Designing a minibinder against Cas2

A phenylalanine on a loop marks this site on Cas2, a CRISPR-associated endoribonuclease from Bacteroidales. Beside it lie a methionine-bearing strand and a helix rich in lysine and arginine.

Target sequence: MWVFVFFDLPTETKHQRKQAAKFRKNLICDGFTMFQFSFYIRHCPSKENADVHIKRVKSFIPTDGVVGLLCVTDKQFGAMELFQGKSEKNLPIGSQQLELF

Starting binder, a helical protein of 90 residues: SRAKEIREFALILLAYAEVGKDPDELASFFSSDPELQRIFEEFKEVIKEVQRRRDEGLIERIRKVREEYLDDDDDDDAEELLRRARRILQ

Predicted structure:
Amino acid sequence: MWVFVFFDLPTETKHQRKQAAKFRKNLICDGFTMFQFSFYIRHCPSKENADVHIKRVKSFIPTDGVVGLLCVTDKQFGAMELFQGKSEKNLPIGSQQLELF
Amino acid sequence: SRAKEIREFALILLAYAEVGKDPDELASFFSSDPELQRIFEEFKEVIKEVQRRRDEGLIERIRKVREEYLDDDDDDDAEELLRRARRILQ
């Protein structure tokens, strides 16, 4: 299973910037990797394990902004298509998924 | 904005130092972005030295540098964060 965390957090005030920085640090601390600037991913060995990490992320969501959580299977993750403009890019963790573990 | 993104990227790199994660896991993420790659290379030596020493006093000082930078008025850039982090290693 893969847990996706994607978000849009305000950074206009000092308090908001501190909350956004803390949220990103907490994700890194919980084993998430930055996949895109506001899109973090974590591999989980089971649905039960994924639910543990989803619960933890919910516990530190900032008071402002929008946070999305999604759990997908390894097969669904491997089917992800990435593009830069109209050119398709390889997943940095496709056949090298083991390099992230 | 792009300037805010670069600043947030620099803060994430220091968070890697604080948490003890290998920043090289980010290399493939921004390999096609020259500006983020430059920032990564400039912070990499600081991060690796902090991780090599791995003492609680140094980790706490890195955390404080991040927090103080976030408390300042919003005119500082990623180069200022790098200068503050380097002073910790001296």

Both the structures and their effects on binding are computed, so nothing here is a measurement. Each variant is made from and compared with the baseline, the best design so far, and its changes carry forward only if it does better. Target residues are always identified as belonging to Cas2 or the target; all others are the binder's.

1. Does Leu70→Trp hurt binding? Prediction: Yes, it hurts. Leu70, in helix 4, rests against Cas2 Ala21, and tryptophan extends that contact to the target's Arg17 and Lys18. The wider contact does not explain the loss, though the bulky ring may be a poor match for those charged neighbours.

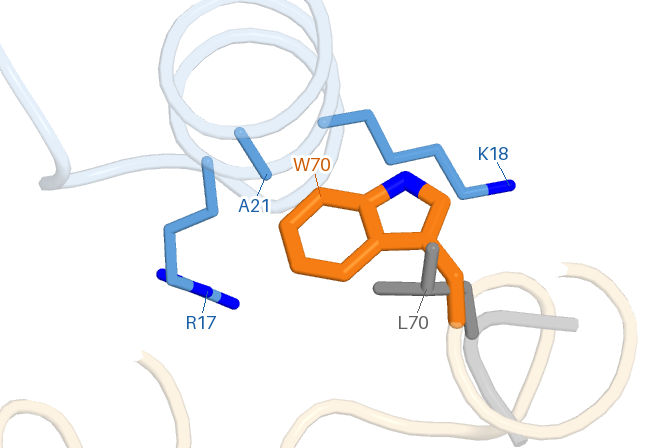
Leu70→Trp near Cas2 Arg17, Lys18 and Ala21, with the old binder laid onto the new pose, the old side chain gray, the new one orange and target residues blue. Only one of the repeated predictions is pictured each time, with dashes for its possible hydrogen bonds; the text follows the consensus of the predictions, so the two can differ.

2. Is Glu5→Gln a help, a hindrance or neither? Prediction: Neither, really. Both side chains lie against Cas2 Phe37 from helix 1. Glutamine has nearly the shape of glutamate, so this contact seems not to need the negative charge.

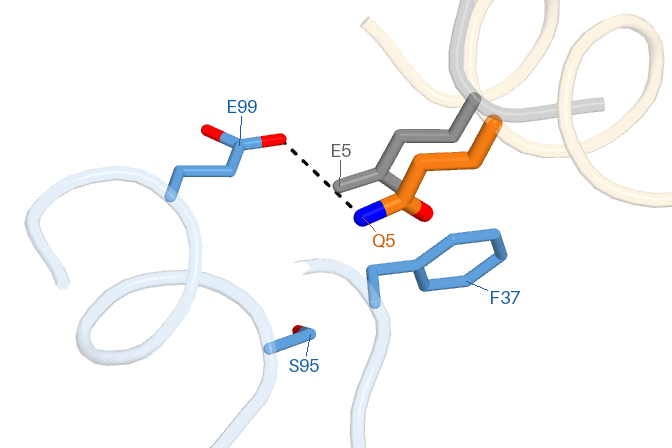
Glu5→Gln with Cas2 Phe37, Ser95 and Glu99.

3. Is the Arg63→Glu variant expected to bind more strongly? Prediction: No, it appears comparable. Arg63, in helix 4, only grazes Cas2 Lys25, whereas glutamate forms a salt bridge with it. The attraction may do little more than repay the cost of drawing both charges away from water.

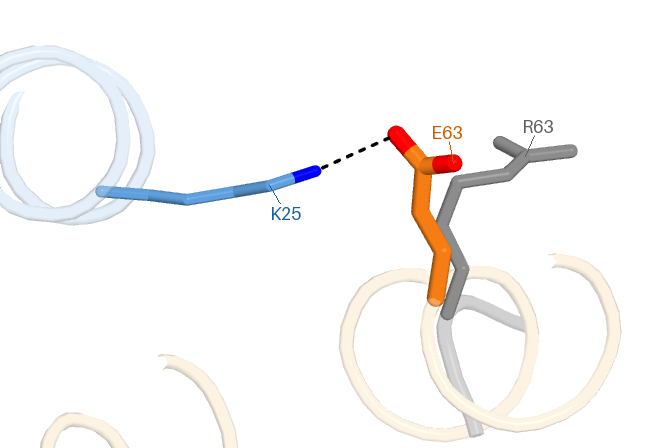
Arg63→Glu beside Cas2 Lys25.

4. Could Glu18→Arg cost the binder some of its grip? Prediction: Yes, the grip loosens. Glu18, in helix 1, lies along Cas2 Lys25 and forms a salt bridge with it. Arginine puts a positive charge there instead, which probably outweighs a new hydrogen bond from Arg66 to the backbone of Cas2 Ala21.

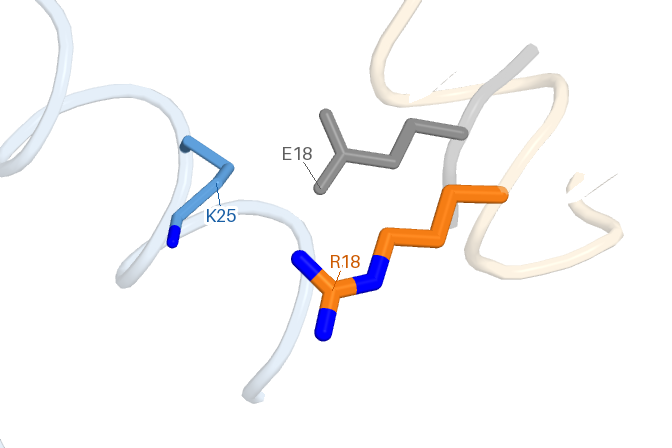
Glu18→Arg beside Cas2 Lys25.

5. Is the variant with Ser32→Gln and Asp73→Glu better, worse or a tie? Prediction: A tie. Both loop positions sit at the fringe of the interface. Ser32 brushes Cas2 Gln84 and Lys89, and glutamine only the former, while position 73 trades a faint contact with Cas2 Lys14 for one with Cas2 Arg17.

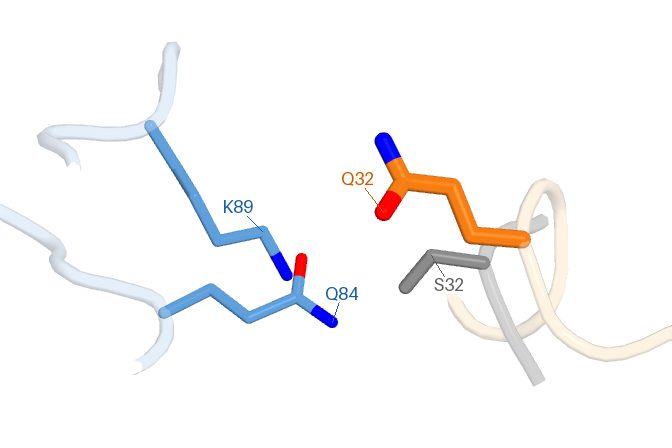
Ser32→Gln with Cas2 Gln84 and Lys89.

6. Would Ala15→Asp with Asp72→Ser disrupt binding? Prediction: No, the pair enhances it. Position 15, in helix 1, stays against Cas2 Lys25, where a negative charge plausibly helps. Loop residue 72 still skims Cas2 Lys14 and now also Cas2 Arg17. Elsewhere, Glu8 settles against Cas2 Arg24 and Ile12 against Cas2 Tyr40. Neither change can be credited alone, and both enter the baseline.

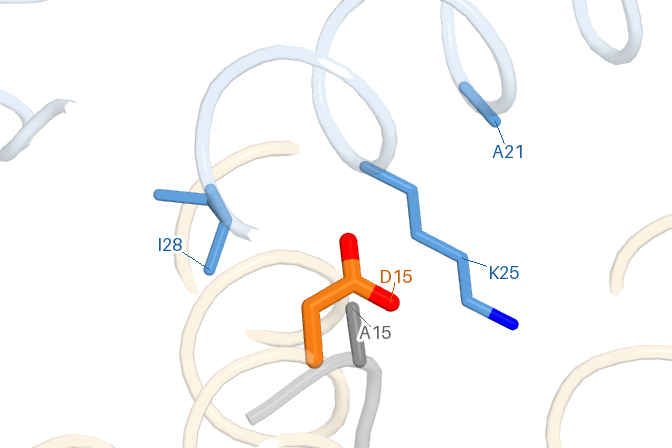
Ala15→Asp with Cas2 Ala21, Lys25 and Ile28.

7. Does Glu5→Gln hurt binding on this new baseline? Prediction: No, binding is essentially unchanged. Either residue again leans on Cas2 Phe37, supporting the idea that charge matters little here. Glu5 stays.

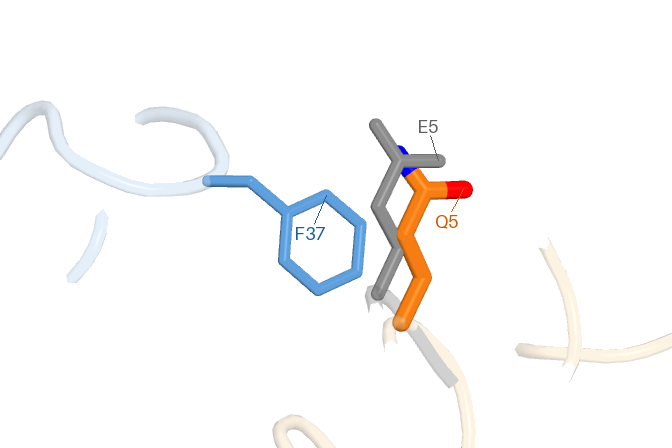
Glu5→Gln beside Cas2 Phe37.

8. What is the verdict on Val19→Trp: help, hindrance or neither? Prediction: A large hindrance. Val19, in helix 1, meets Cas2 Ile28. Tryptophan lies against Cas2 Cys29 instead, and Ile12 loses touch with Cas2 Tyr40. The ring is probably too big to let the helix sit as before.

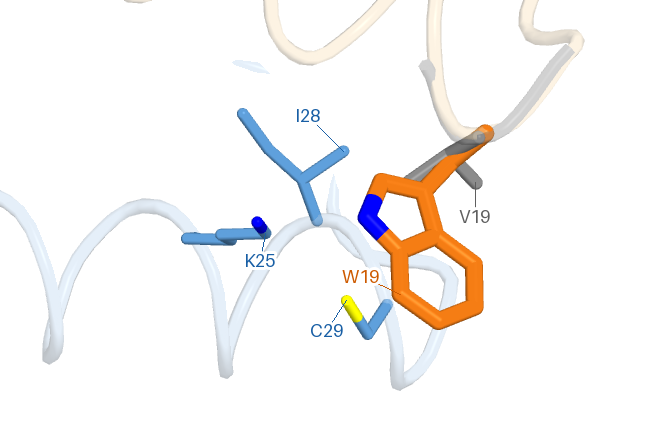
Val19→Trp with Cas2 Lys25, Ile28 and Cys29.

9. Is the Phe29→Val variant expected to bind more strongly? Prediction: Yes, it appears to. In helix 2, Phe29 touches Cas2 Phe35 and Pro92, while valine nestles against Cas2 Met34 and Phe35. The smaller hydrophobic group may seat the binder better on this strand. Lys4 also gains a salt bridge to Cas2 Asp8, although Lys21 and Ser32 lose hydrogen bonds. Val29 joins the baseline.

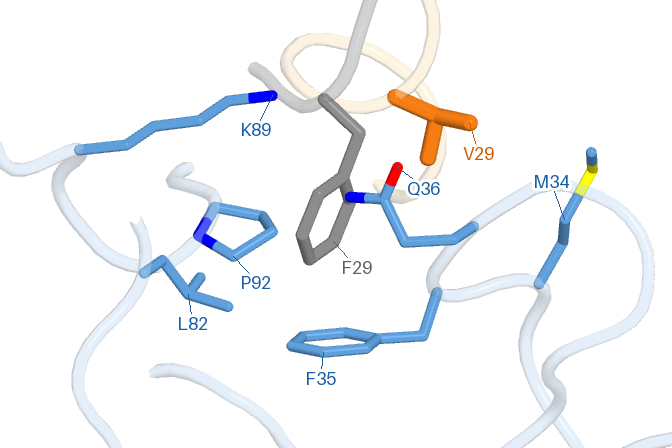
Phe29→Val with Cas2 Met34, Phe35, Gln36 and Pro92.

10. Could Glu25→Lys weaken the binder's grip? Prediction: Yes, the grip loosens. Glu25, in helix 2, hydrogen-bonds to Cas2 Thr33. Lysine gives up that bond and lies against the target's Leu100 and Phe101, while Lys4 and Arg7 lose contacts. A side chain able to accept a hydrogen bond seems to suit this spot better.

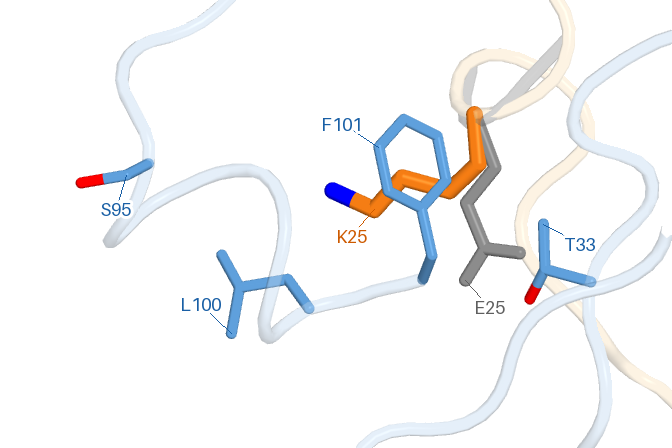
Glu25→Lys with Cas2 Thr33, Ser95, Leu100 and Phe101.

11. Which tag fits Leu36→Ile with Asp75→Glu: better, worse or tie? Prediction: Worse. Leu36, in helix 3, reaches Cas2 Phe37, but isoleucine, which branches closer to the backbone, makes no lasting contact. Loop residue 75 has no consistent partner before or after. Lost packing on the phenylalanine is a plausible cause, but the two changes are not tested separately.

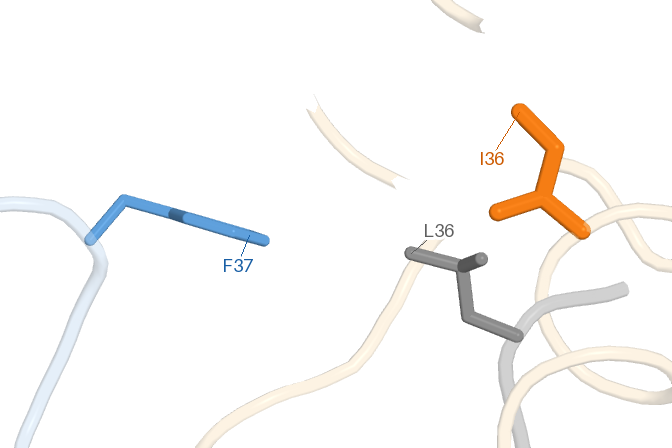
Leu36→Ile with Cas2 Phe37.

12. Would Lys21→Tyr with Arg66→Leu disrupt binding? Prediction: No, its strength looks undisturbed, though the binder adopts a different pose. Loop residue Lys21 touches Cas2 Ile28 and bonds to the backbone of Cas2 Phe32; tyrosine instead meets the target's Ala21, Lys22 and Lys25. In helix 4, Leu66 sheds both arginine's bond to the Cas2 Ala21 backbone and its like-charge approach to Cas2 Lys25. With the pose altered, the tie says little about either position, and the baseline stands.

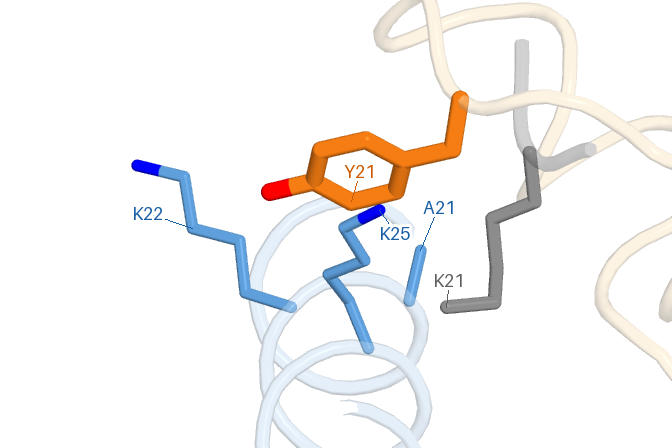
Lys21→Tyr with Cas2 Ala21, Lys22 and Lys25, the old binder laid onto the new pose.

13. Does Val29→Gln with Ser72→Tyr hurt binding? Prediction: Yes, it hurts. Glutamine replaces valine's packing against Cas2 Met34 and Phe35 with glancing contacts, and Tyr72 only brushes Cas2 Arg17, much as serine does. A polar group probably suits the hydrophobic patch poorly, though the tyrosine may share the blame.

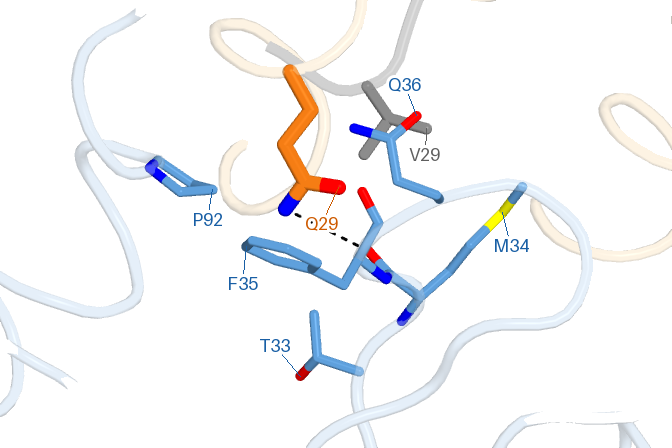
Val29→Gln with Cas2 Met34, Phe35, Gln36 and Pro92.

14. Is Ser32→Gly a help, a hindrance or neither? Prediction: A help. Serine rests against Cas2 Gln84, whereas glycine hydrogen-bonds to it through the backbone, perhaps because glycine lets the loop bend more freely. Glu8 gains a salt bridge to Cas2 Arg24 and Lys21 regains a bond to Cas2 Thr33, although Lys4 loses its salt bridge. Gly32 is carried forward.

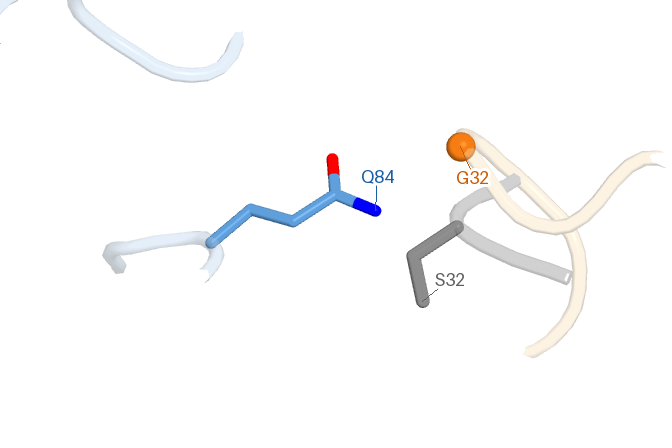
Ser32→Gly beside Cas2 Gln84.

15. Is the Lys21→Val variant expected to bind more strongly? Prediction: No, it appears to bind far more weakly. Lys21 hydrogen-bonds to Cas2 Thr33 and the backbone of Cas2 Phe32. Valine is short and has no side-chain donor, so it merely grazes the target. Glu25 also loses its bond to Cas2 Thr33, suggesting that these polar contacts support one another.

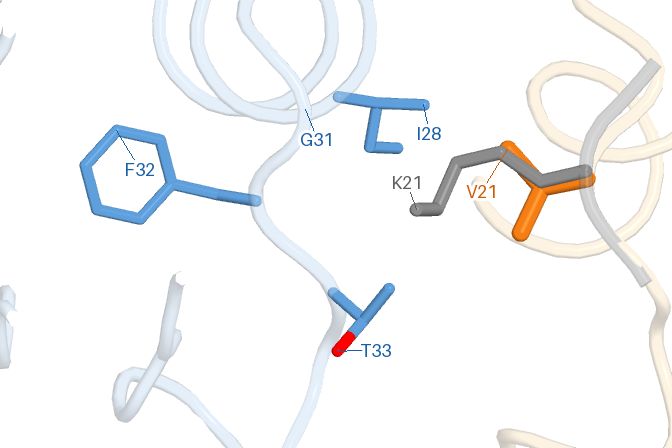
Lys21→Val with Cas2 Ile28, Gly31, Phe32 and Thr33.

16. Could Asp75→Pro cost the binder some of its grip? Prediction: Yes, the grip loosens greatly. In the current baseline, this loop aspartate forms salt bridges with Cas2 Lys14 and Arg17. Proline makes no lasting contact. Losing the charge is a likely cause, and the rigid ring may also reshape the loop.

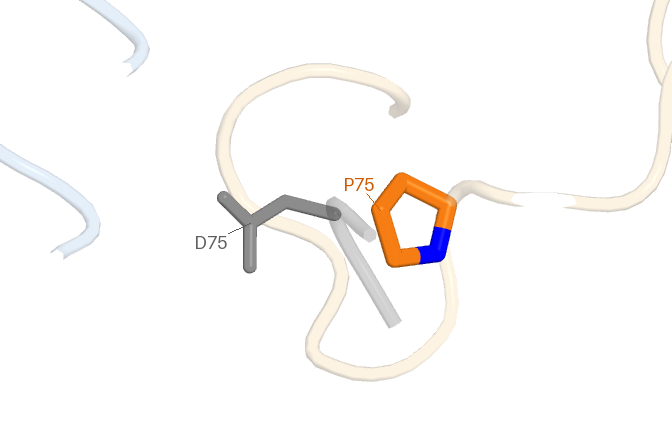
Asp75→Pro, with the old binder laid onto the new pose and no target residue close enough to draw.

17. Is the Tyr16→Ser variant better, worse or a tie? Prediction: Worse. From helix 1, Tyr16 lies against Cas2 Ile28 and hydrogen-bonds to the backbone of Cas2 Met34. Serine keeps a hydroxyl but is apparently too short for either job, retaining only a faint touch on the isoleucine.

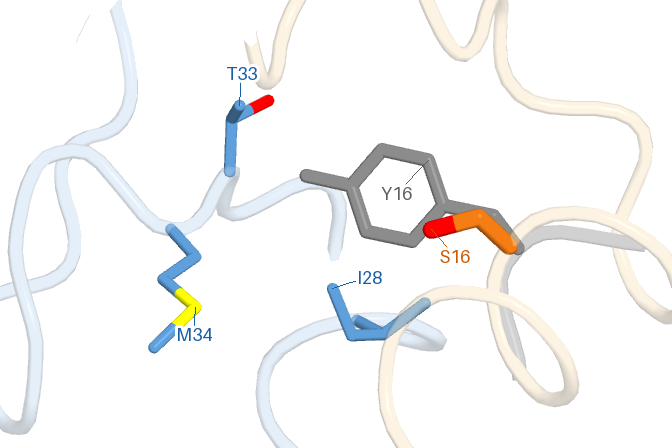
Tyr16→Ser with Cas2 Ile28, Thr33 and Met34.

18. Would Glu8→Lys disrupt binding? Prediction: Yes, severely. Glu8, in helix 1, lies against Cas2 Arg24 and Phe37 and forms a salt bridge with the arginine. Lysine still touches both but sets two positive charges side by side, probably turning attraction into repulsion.

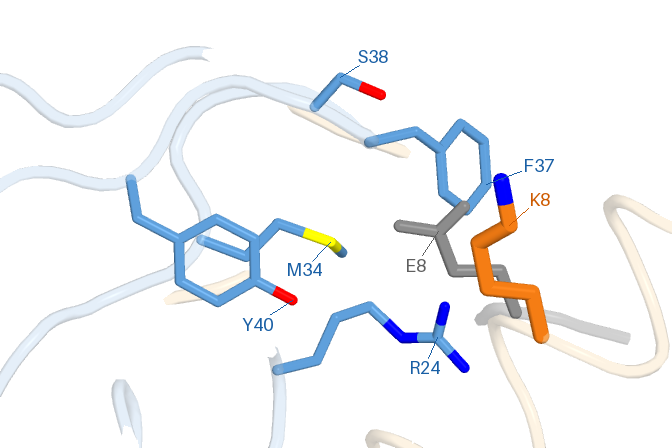
Glu8→Lys with Cas2 Arg24, Met34, Phe37 and Tyr40.

19. Does Glu8→Leu hurt binding? Prediction: Yes, badly. Leucine keeps the packing against Cas2 Arg24 and Phe37, but the salt bridge is gone, the pose shifts and Ile12 parts from that arginine. Since a neutral replacement also does far worse, the negative charge itself seems to matter.

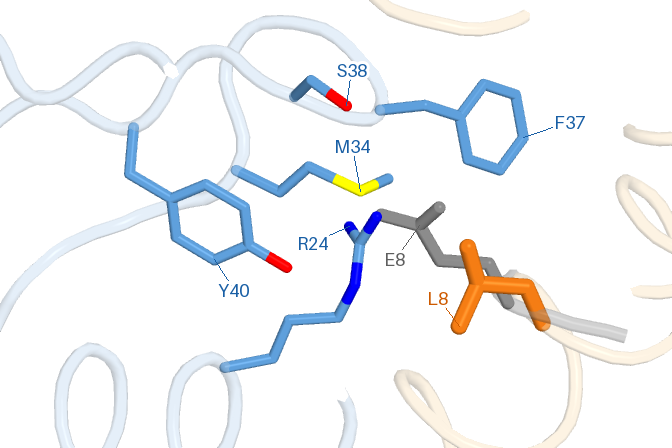
Glu8→Leu with Cas2 Arg24, Met34, Phe37 and Tyr40.

The best design overall is variant 14, which carries Ala15→Asp, Phe29→Val, Ser32→Gly and Asp72→Ser. It is predicted to bind far better than the starting binder, and its interface is modelled with confidence.

Final sequence: SRAKEIREFALILLDYAEVGKDPDELASVFSGDPELQRIFEEFKEVIKEVQRRRDEGLIERIRKVREEYLDSDDDDDAEELLRRARRILQ

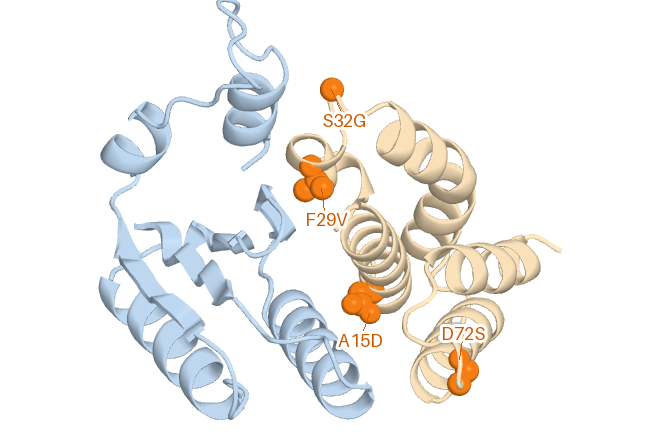
The final complex, with Cas2 pale blue, the binder pale orange and side chains that differ from the start as orange spheres.

The predictions favor a binder that meets the target's basic helix with acidic side chains: Glu8 for Cas2 Arg24, Glu18 for Cas2 Lys25, and Asp75 for Cas2 Lys14 and Arg17. Asp15 fits this pattern, though its benefit is seen only together with Ser72. An extra salt bridge is no guarantee of a gain, as position 63 shows.

Over the target's Ile28, Met34 and Phe37, the models place hydrophobic side chains: Phe9, Ile12, Val19, Leu26, Val29 and Leu36, with valine favored over the larger residues tried at 19 and 29. Along the target's Phe32 to Met34, they favor side chains long enough to make hydrogen bonds, namely Tyr16, Lys21 and Glu25. Near Cas2 Gln84, they prefer glycine at 32.

The changes to avoid, by these predictions, are positive charge at 8, 18 or 25, loss of the acid at 8, proline at 75, tryptophan at 19 or 70, and short side chains at 16 or 21.